Researcher: The target is an anti-sigma factor antagonist from Actinoplanes, possibly just one domain of it: MNTYAVAQDDDLDALVVTPLADLDRDVAEEIRPALMSAAGAGRDVVVDLHAVHLIDSAGLGLLVRAHREAKRHGAQLSLAEPSRFVQTVLHTMRLDGVFSVVGSRSGPG

The starting design is a 76-residue minibinder: SSREEAIERLPEYFRRMPEELLEEFADDPELEEIKERLRRALDDFENPPPSFEGNSAYRAIRQLSDDELIRFLEKQ

Predicted starting complex, target first:
């Protein structure tokens, strides 16, 4: 079972980490080593959320820690294509200004 | 209905998130800005600003799609 993918994107000059399931505690723990390694690499990181519909506090906590790790190395962590649910979580947590967001989904939300 | 059930349960789900994250980050001095944002988020649920025409979190919840609401309930 694949729960994430990692790739380099030459157009973005970034490492792209793509969760392939909703970001709950189990998925967050499986992704954590790869995401934290990417965040610590000194390059921009994109977390591609196109396959993620829901996120809980464990998933959000991972994104916050990865954001801090990227910042420590002079890089930026961006979120691509967050669902409306994920955007609602960011808004209600007052974190919508913390993460750079690219390609927001305009679909059913 | 399932939509009505999700709309009734989501505010508590969202209220718990800042509590859980503040606990997780309690000893992390590098996350103080994040923690301050989370404290304000928690306060929004306890003391919503008078200038809001309805609480913005509740408004955002009502805009979620049926598929998202159903998926949320299935994970509970």
């Amino acid at each position: 079972m694949n729960t994430y993918a990692v790739a380099q994107d030459d157009d973005l000059d970034a490492l792209v980490v793509t969760p392939l399931a909703d970001l709950d505690r189990d998925v967050a723990e499986e992704i954590r080593p790869a995401l934290m390694s990417a965040a610590g690499a000194g390059r921009d990181v994109v977390v591609d959320l196109h396959a993620v519909h829901l996120i809980d506090s464990a998933g959000l906590g991972l994104l916050v820690r990865a954001h801090r790790e990227a910042k420590r190395h002079g890089a930026q962590l961006s979120l691509a294509e967050p669902s409306r649910f994920v955007q609602t979580v960011l808004h209600t947590m007052r974190l919508d200004g913390v993460f750079s967001v690219v390609g927001s989904r305009s679909g059913p939300g | 209905s399932s939509r009505e059930e999700a709309i009734e349960r989501l505010p508590e789900y969202f209220r718990r998130m800042p509590e859980e994250l503040l606990e997780e980050f309690a000893d992390d001095p590098e996350l103080e800005e994040i923690k301050e944002r989370l404290r304000r988020a928690l306060d929004d649920f306890e003391n919503p600003p008078p200038s809001f025409e309805g609480n913005s979190a509740y408004r955002a919840i009502r805009q979620l799609s049926d598929d998202e609401l159903i998926r949320f309930l299935e994970k509970q």

How does it sit?

Modeller: The structures, and every verdict on whether binding strengthens, weakens or holds, are computed rather than measured. Binder helix 1 runs from the target's F85 and V89 across S57 to R65. Helix 2 covers the target's M93, R94 and L95, helix 3 meets T88, H91 and T92, and helix 4 reaches F85, L54 and D22. The best design so far serves as each candidate's parent sequence.

Researcher: Do L10Q, F14L and L38F together favour binding or disfavour it?

Modeller: They are predicted to disfavour it. In helix 1, L10 and F14 both lie against target F85, while neither replacement holds a steady contact. F38 in helix 2 adds target L95 to M93. Uncovering the hydrophobic F85 ring may be the cost, but no mutation is isolated.

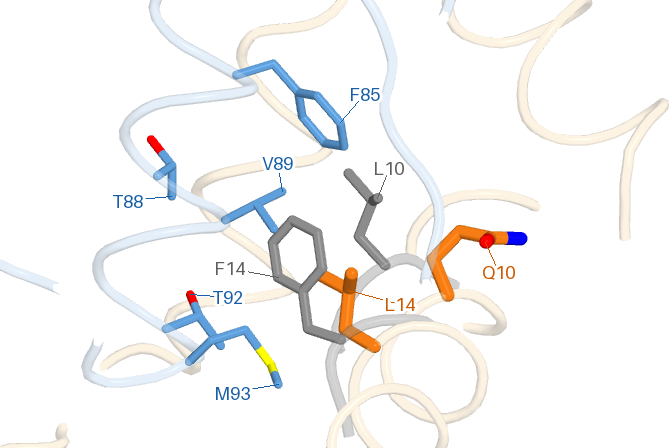
F14L and L10Q near target F85, T88 and V89, with old side chains gray, new ones orange and target residues blue. In every panel, a dashed line is a polar contact in that particular model; only those that persist from model to model count as bonds in the text.

Researcher: Would S1P, D67E and E68D bind better or worse than the parent sequence?

Modeller: About the same, by prediction. Binder positions 1 and 67 stay off the target. In helix 4, E68D trades a hydrogen bond to the backbone of target F85 for a salt bridge with R84, perhaps an even exchange.

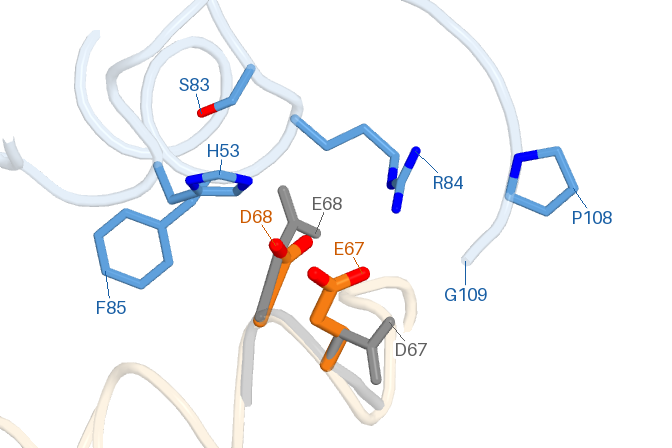
E68D and D67E with target R84 and F85.

Researcher: How would you categorise D44Q, R71S and F72H?

Modeller: As affinity-reducing in the model. Neutral Q44 in helix 2 gives up the salt bridge to target R94. In helix 4, short S71 loses arginine's bridge to target D22 and its contacts with H53 and L54, while H72 still meets F85 and adds L54. The lost charge pairs may contribute.

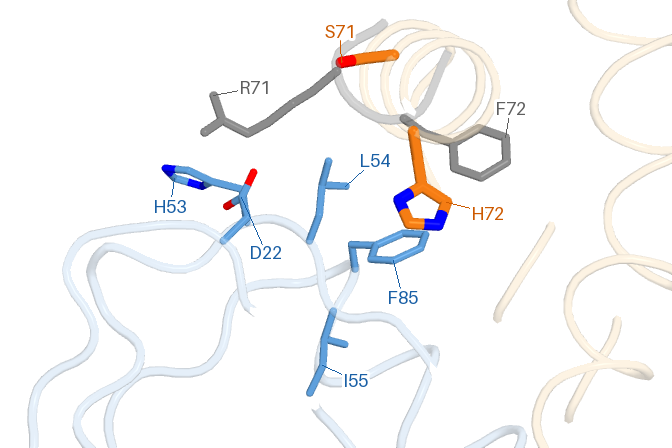
F72H and R71S with target D22, H53, L54 and F85.

Researcher: How does the P11V, E33D and D66N candidate classify?

Modeller: As affinity-enhancing, by prediction, so it becomes the parent sequence. None of these positions, in helices 1, 2 and 4, has a lasting target contact before or after, and small shifts elsewhere don't explain the gain. Replacing proline could steady helix 1, but that is only an inference.

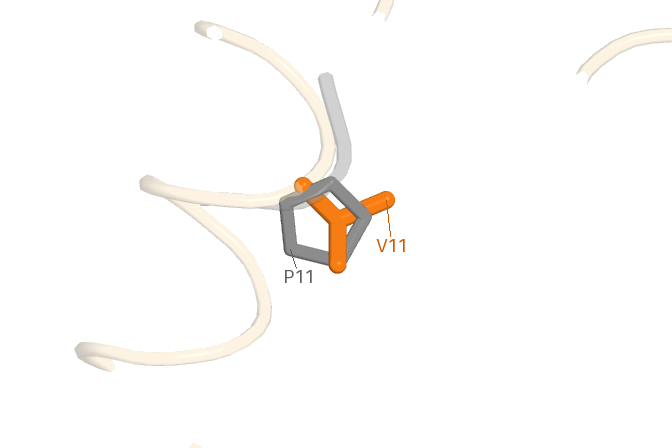
P11V, with no target residue close enough to draw.

Researcher: Is binding favoured by E30Q, R37E and D44N?

Modeller: The predicted effect is about nil. Q30, in a loop, loses the salt bridge to target R72 and makes a backbone hydrogen bond with R68. In helix 2, N44 releases target R94, while E37 pairs with that arginine but gives up L95 and V98. Binder D33 also bridges to target R68, so new charge pairs may offset lost ones.

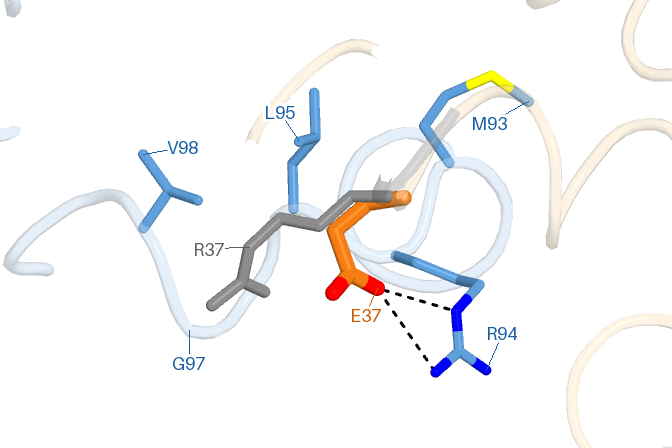
R37E with target R94, L95 and V98.

Researcher: Would F14L, P18A and P29D bind better or worse?

Modeller: Better, in the prediction, and this is the new parent sequence. F14 touches target F85, T88, V89 and T92; the smaller leucine settles against V89, T92 and M93. A18 keeps proline's contact with target M93 and may suit helix 1 better, while loop position 29 stays clear. F14L also appears in the earlier, weaker candidate, so its value may depend on its neighbours.

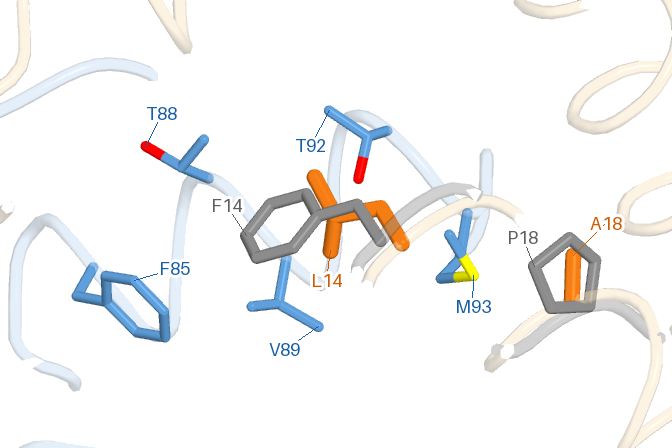
F14L and P18A with target F85, V89, T92 and M93.

Researcher: Which category fits A57I, I61E and K75R?

Modeller: Affinity-reducing, as computed. In helix 3, A57 and I61 both rest against target T92; neither bulkier I57 nor charged E61 does, and binder S56 loses its hydrogen bond to target H91. R75 in helix 4 preserves the salt bridge to target D22, which suggests the trouble lies in helix 3.

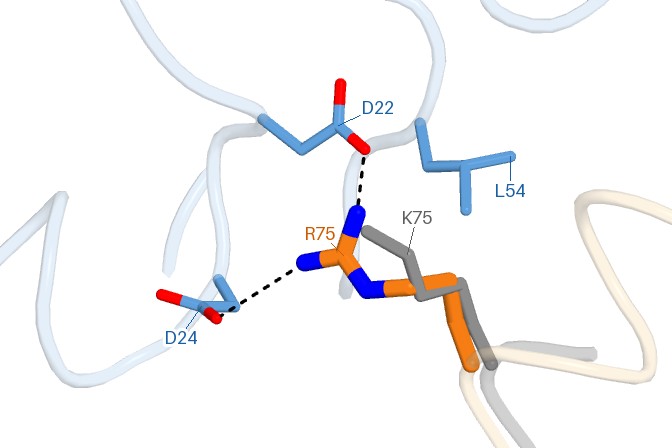
K75R with target D22, D24 and L54.

Researcher: How would you classify R40Q, F45L and R62H?

Modeller: Neutral, by prediction. In helix 2, Q40 stays against target R94 and adds a hydrogen bond, replacing a positive charge beside another, yet no net benefit shows. Binder position 45 only grazes target M93 either way, and position 62 in helix 3 stays off the target.

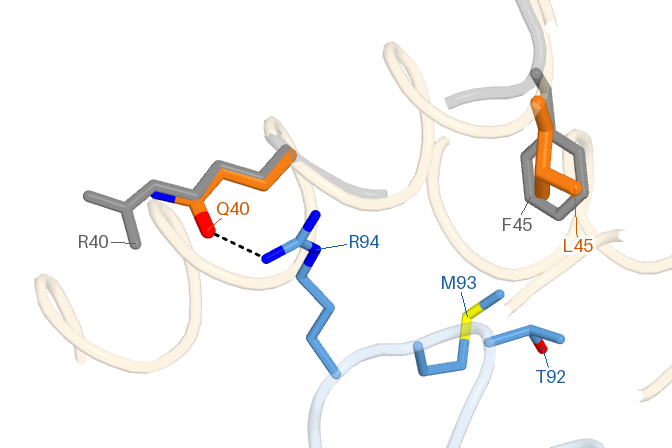
R40Q and F45L with target T92, M93 and R94.

Researcher: Do D33E, F45L and E68D favour binding or disfavour it?

Modeller: Neither, the model suggests. Binder position 33 remains out of contact and 45 remains marginal. Shorter D68 loses the salt bridge that E68 now makes with target R84, so that pair seems dispensable.

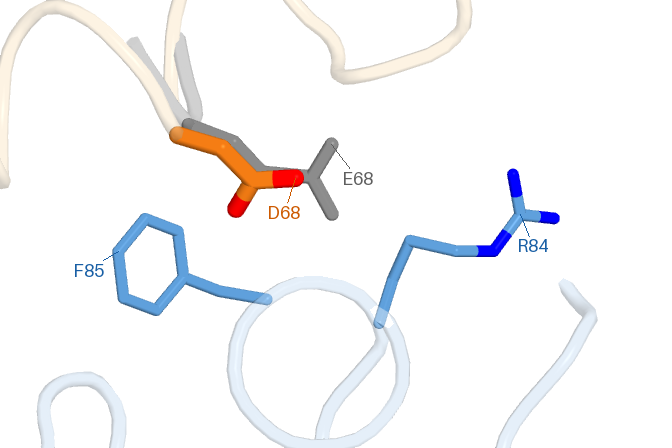
E68D with target R84 and F85.

Researcher: Would K35R, R40Q and S51N bind better or worse than the parent sequence?

Modeller: They are expected to bind about the same. Binder positions 35, in helix 2, and 51, in a loop, don't engage the target. Q40 again hydrogen-bonds to target R94 without evident gain.

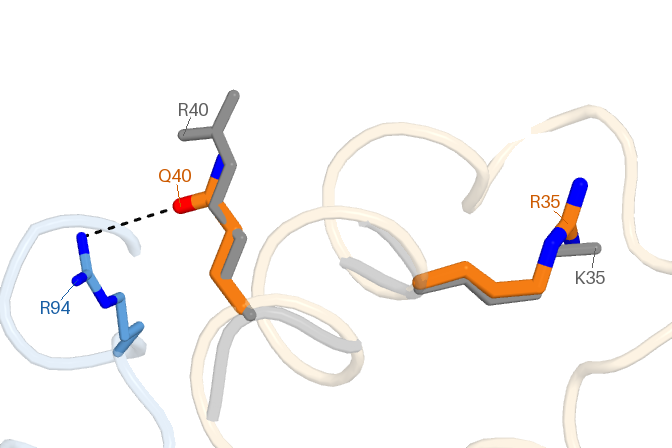
R40Q and K35R with target R94.

Researcher: How would you categorise A41Y, A57I and I61L?

Modeller: As strongly affinity-reducing in the prediction. In helix 2, A41 touches target M93, whereas tyrosine spreads across T92, M93 and R94. I57 and L61 both keep target T92. Meanwhile binder M17, A18 and I34 lose target V89, M93 and L95 respectively. Added bulk may be wedging the hydrophobic surfaces apart.

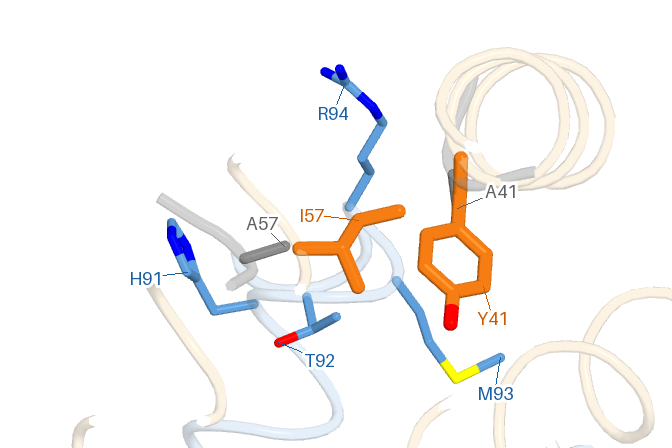
A41Y and A57I with target H91, T92, M93 and R94.

Researcher: How does the L21I, A41M and E68R candidate classify?

Modeller: Affinity-reducing, by prediction. I21 in helix 1 retains leucine's contacts with target S57 and L60. M41, like tyrosine, extends to target T92 and R94, and binder I61 loses T92. R68 in the binder brings a like charge to target R84 and loses that contact. Crowding or repulsion could be responsible.

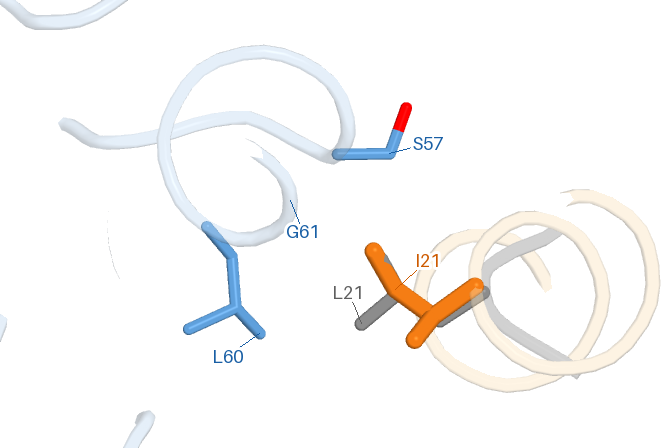
L21I with target S57, L60 and G61.

Researcher: Is binding favoured by S1P, E20D and L73V?

Modeller: It is predicted to stay about level. In helix 1, shorter D20 only brushes target S57, losing glutamate's hydrogen bond, apparently at little cost. Binder positions 1 and 73 stay away from the target.

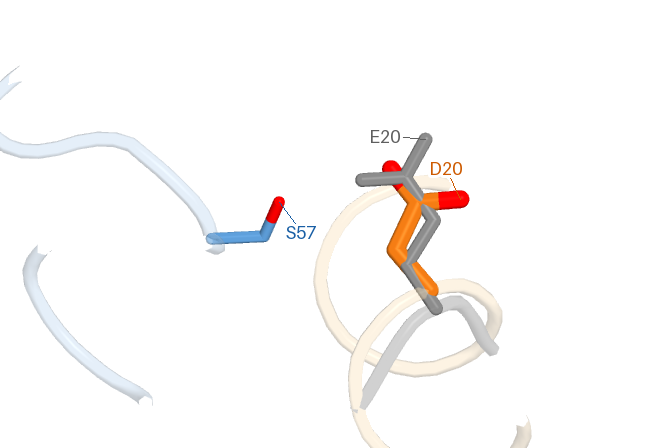
E20D with target S57.

Researcher: Would R40Q, F45L and E68D bind better or worse?

Modeller: Neither; the prediction is much the same. Q40 gains its hydrogen bond to target R94, L45 skims M93, and D68 gives up the salt bridge to R84. This agrees with the other neutral candidates carrying these mutations.

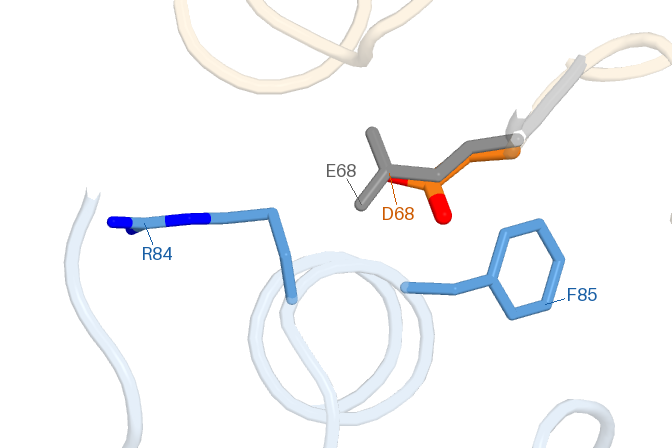
E68D with target R84 and F85.

Researcher: Which category fits F25R, D28Q and S56D?

Modeller: Affinity-reducing, as modelled. In helix 1, the F25 ring covers target G61, V64 and R65, while arginine hardly reaches R65, which shares its charge. Loop residue Q28 loses the salt bridge to target R68, and D56 touches H91 without serine's hydrogen bond. Each loss could contribute.

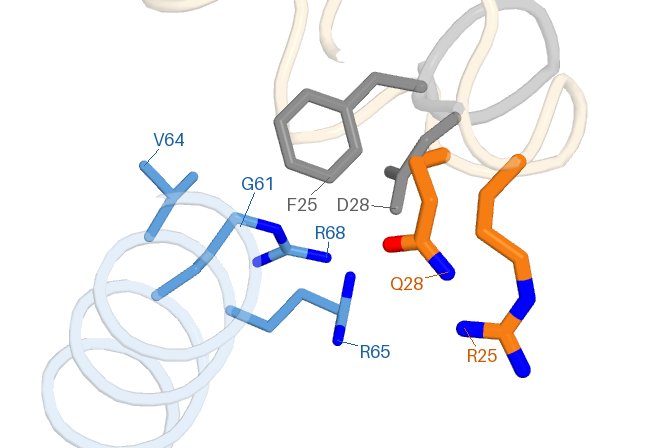
F25R and D28Q with target G61, V64, R65 and R68.

Researcher: How would you classify L21E, L64F and S65L?

Modeller: As strongly affinity-reducing by prediction, and the model cannot place this candidate reliably, so its contacts are unknown. In the parent sequence, L21 meets target S57 and L60, loop residue L64 meets R84, F85 and T88, and S65 grazes R84. Burying a charge at 21 or crowding the loop are plausible causes.

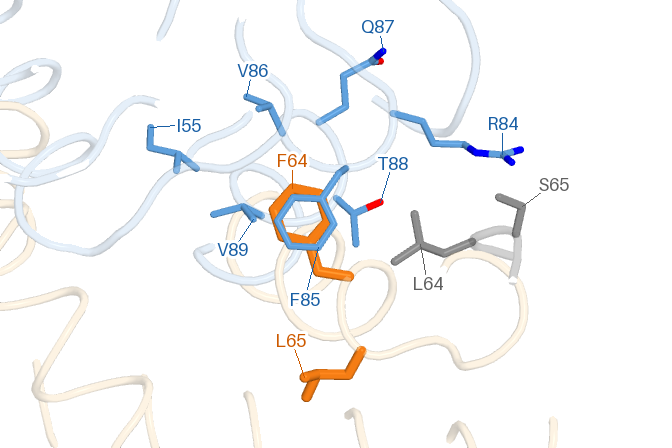
L64F and S65L, laid onto the earlier design's pose, with target R84, F85 and T88.

Researcher: Do L10W, E68D and R71T favour binding or disfavour it?

Modeller: They are predicted to disfavour it heavily. L10 touches only target F85; tryptophan also reaches L54, T88 and V89, while binder L64 loses T88. T71 forfeits arginine's hydrogen bond to target H53, and D68 moves from R84 to F85. Since E68D is tolerated in other candidates, the bulky W10 or shortened T71 is the likelier cause.

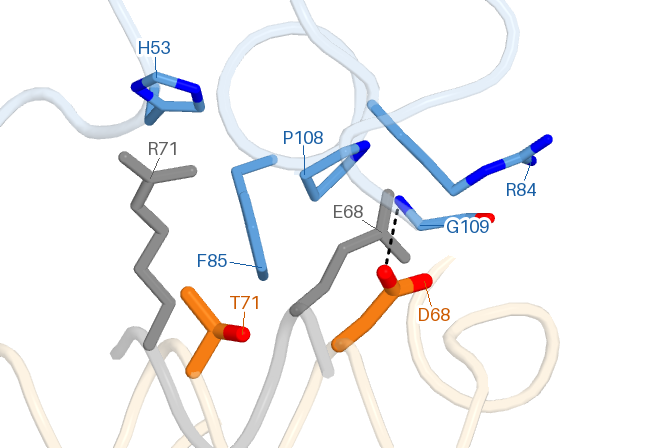
E68D and R71T with target H53, R84 and F85.

Researcher: Which design comes out best overall?

Modeller: The one carrying P11V, F14L, P18A, P29D, E33D and D66N. It is predicted to bind far better than the start, with a confidently modelled interface: SSREEAIERLVEYLRRMAEELLEEFADDDELEDIKERLRRALDDFENPPPSFEGNSAYRAIRQLSNDELIRFLEKQ

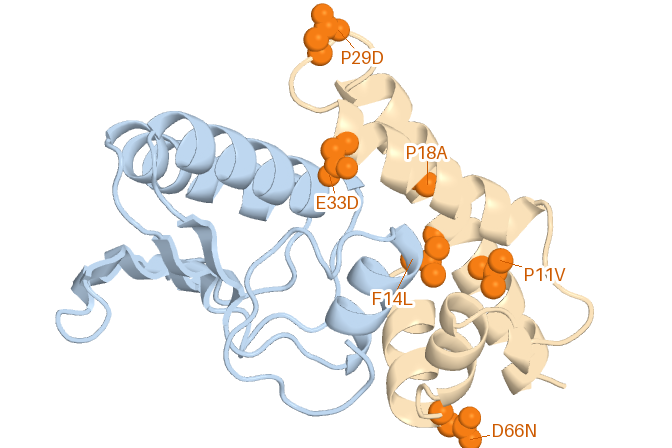
The final complex, with the target pale blue, the binder pale orange and side chains that differ from the start as orange spheres.

Researcher: What does this target want from a binder?

Modeller: The predictions favour a close-fitting hydrophobic face. Binder L10, L64 and F72 surround target F85; L14, M17, A18, L38 and I61 cover V89, T92 and M93; and L21, F25, L31 and I34 cover L60, V64 and L95. Around that face, they favour acidic binder residues towards the target's arginines, and long basic ones at 71 and 75 towards H53 and D22, although several individual polar contacts seem expendable.

Both predicted gains include replacing a proline in helix 1, though mutations come in groups, so credit and blame remain uncertain. The predictions argue for keeping alanine at binder positions 41 and 57, and against putting charge at 21, 25 or 61, shortening R71, or making position 10 polar or much larger. A bigger side chain that touches more of this target is not necessarily predicted to bind it better.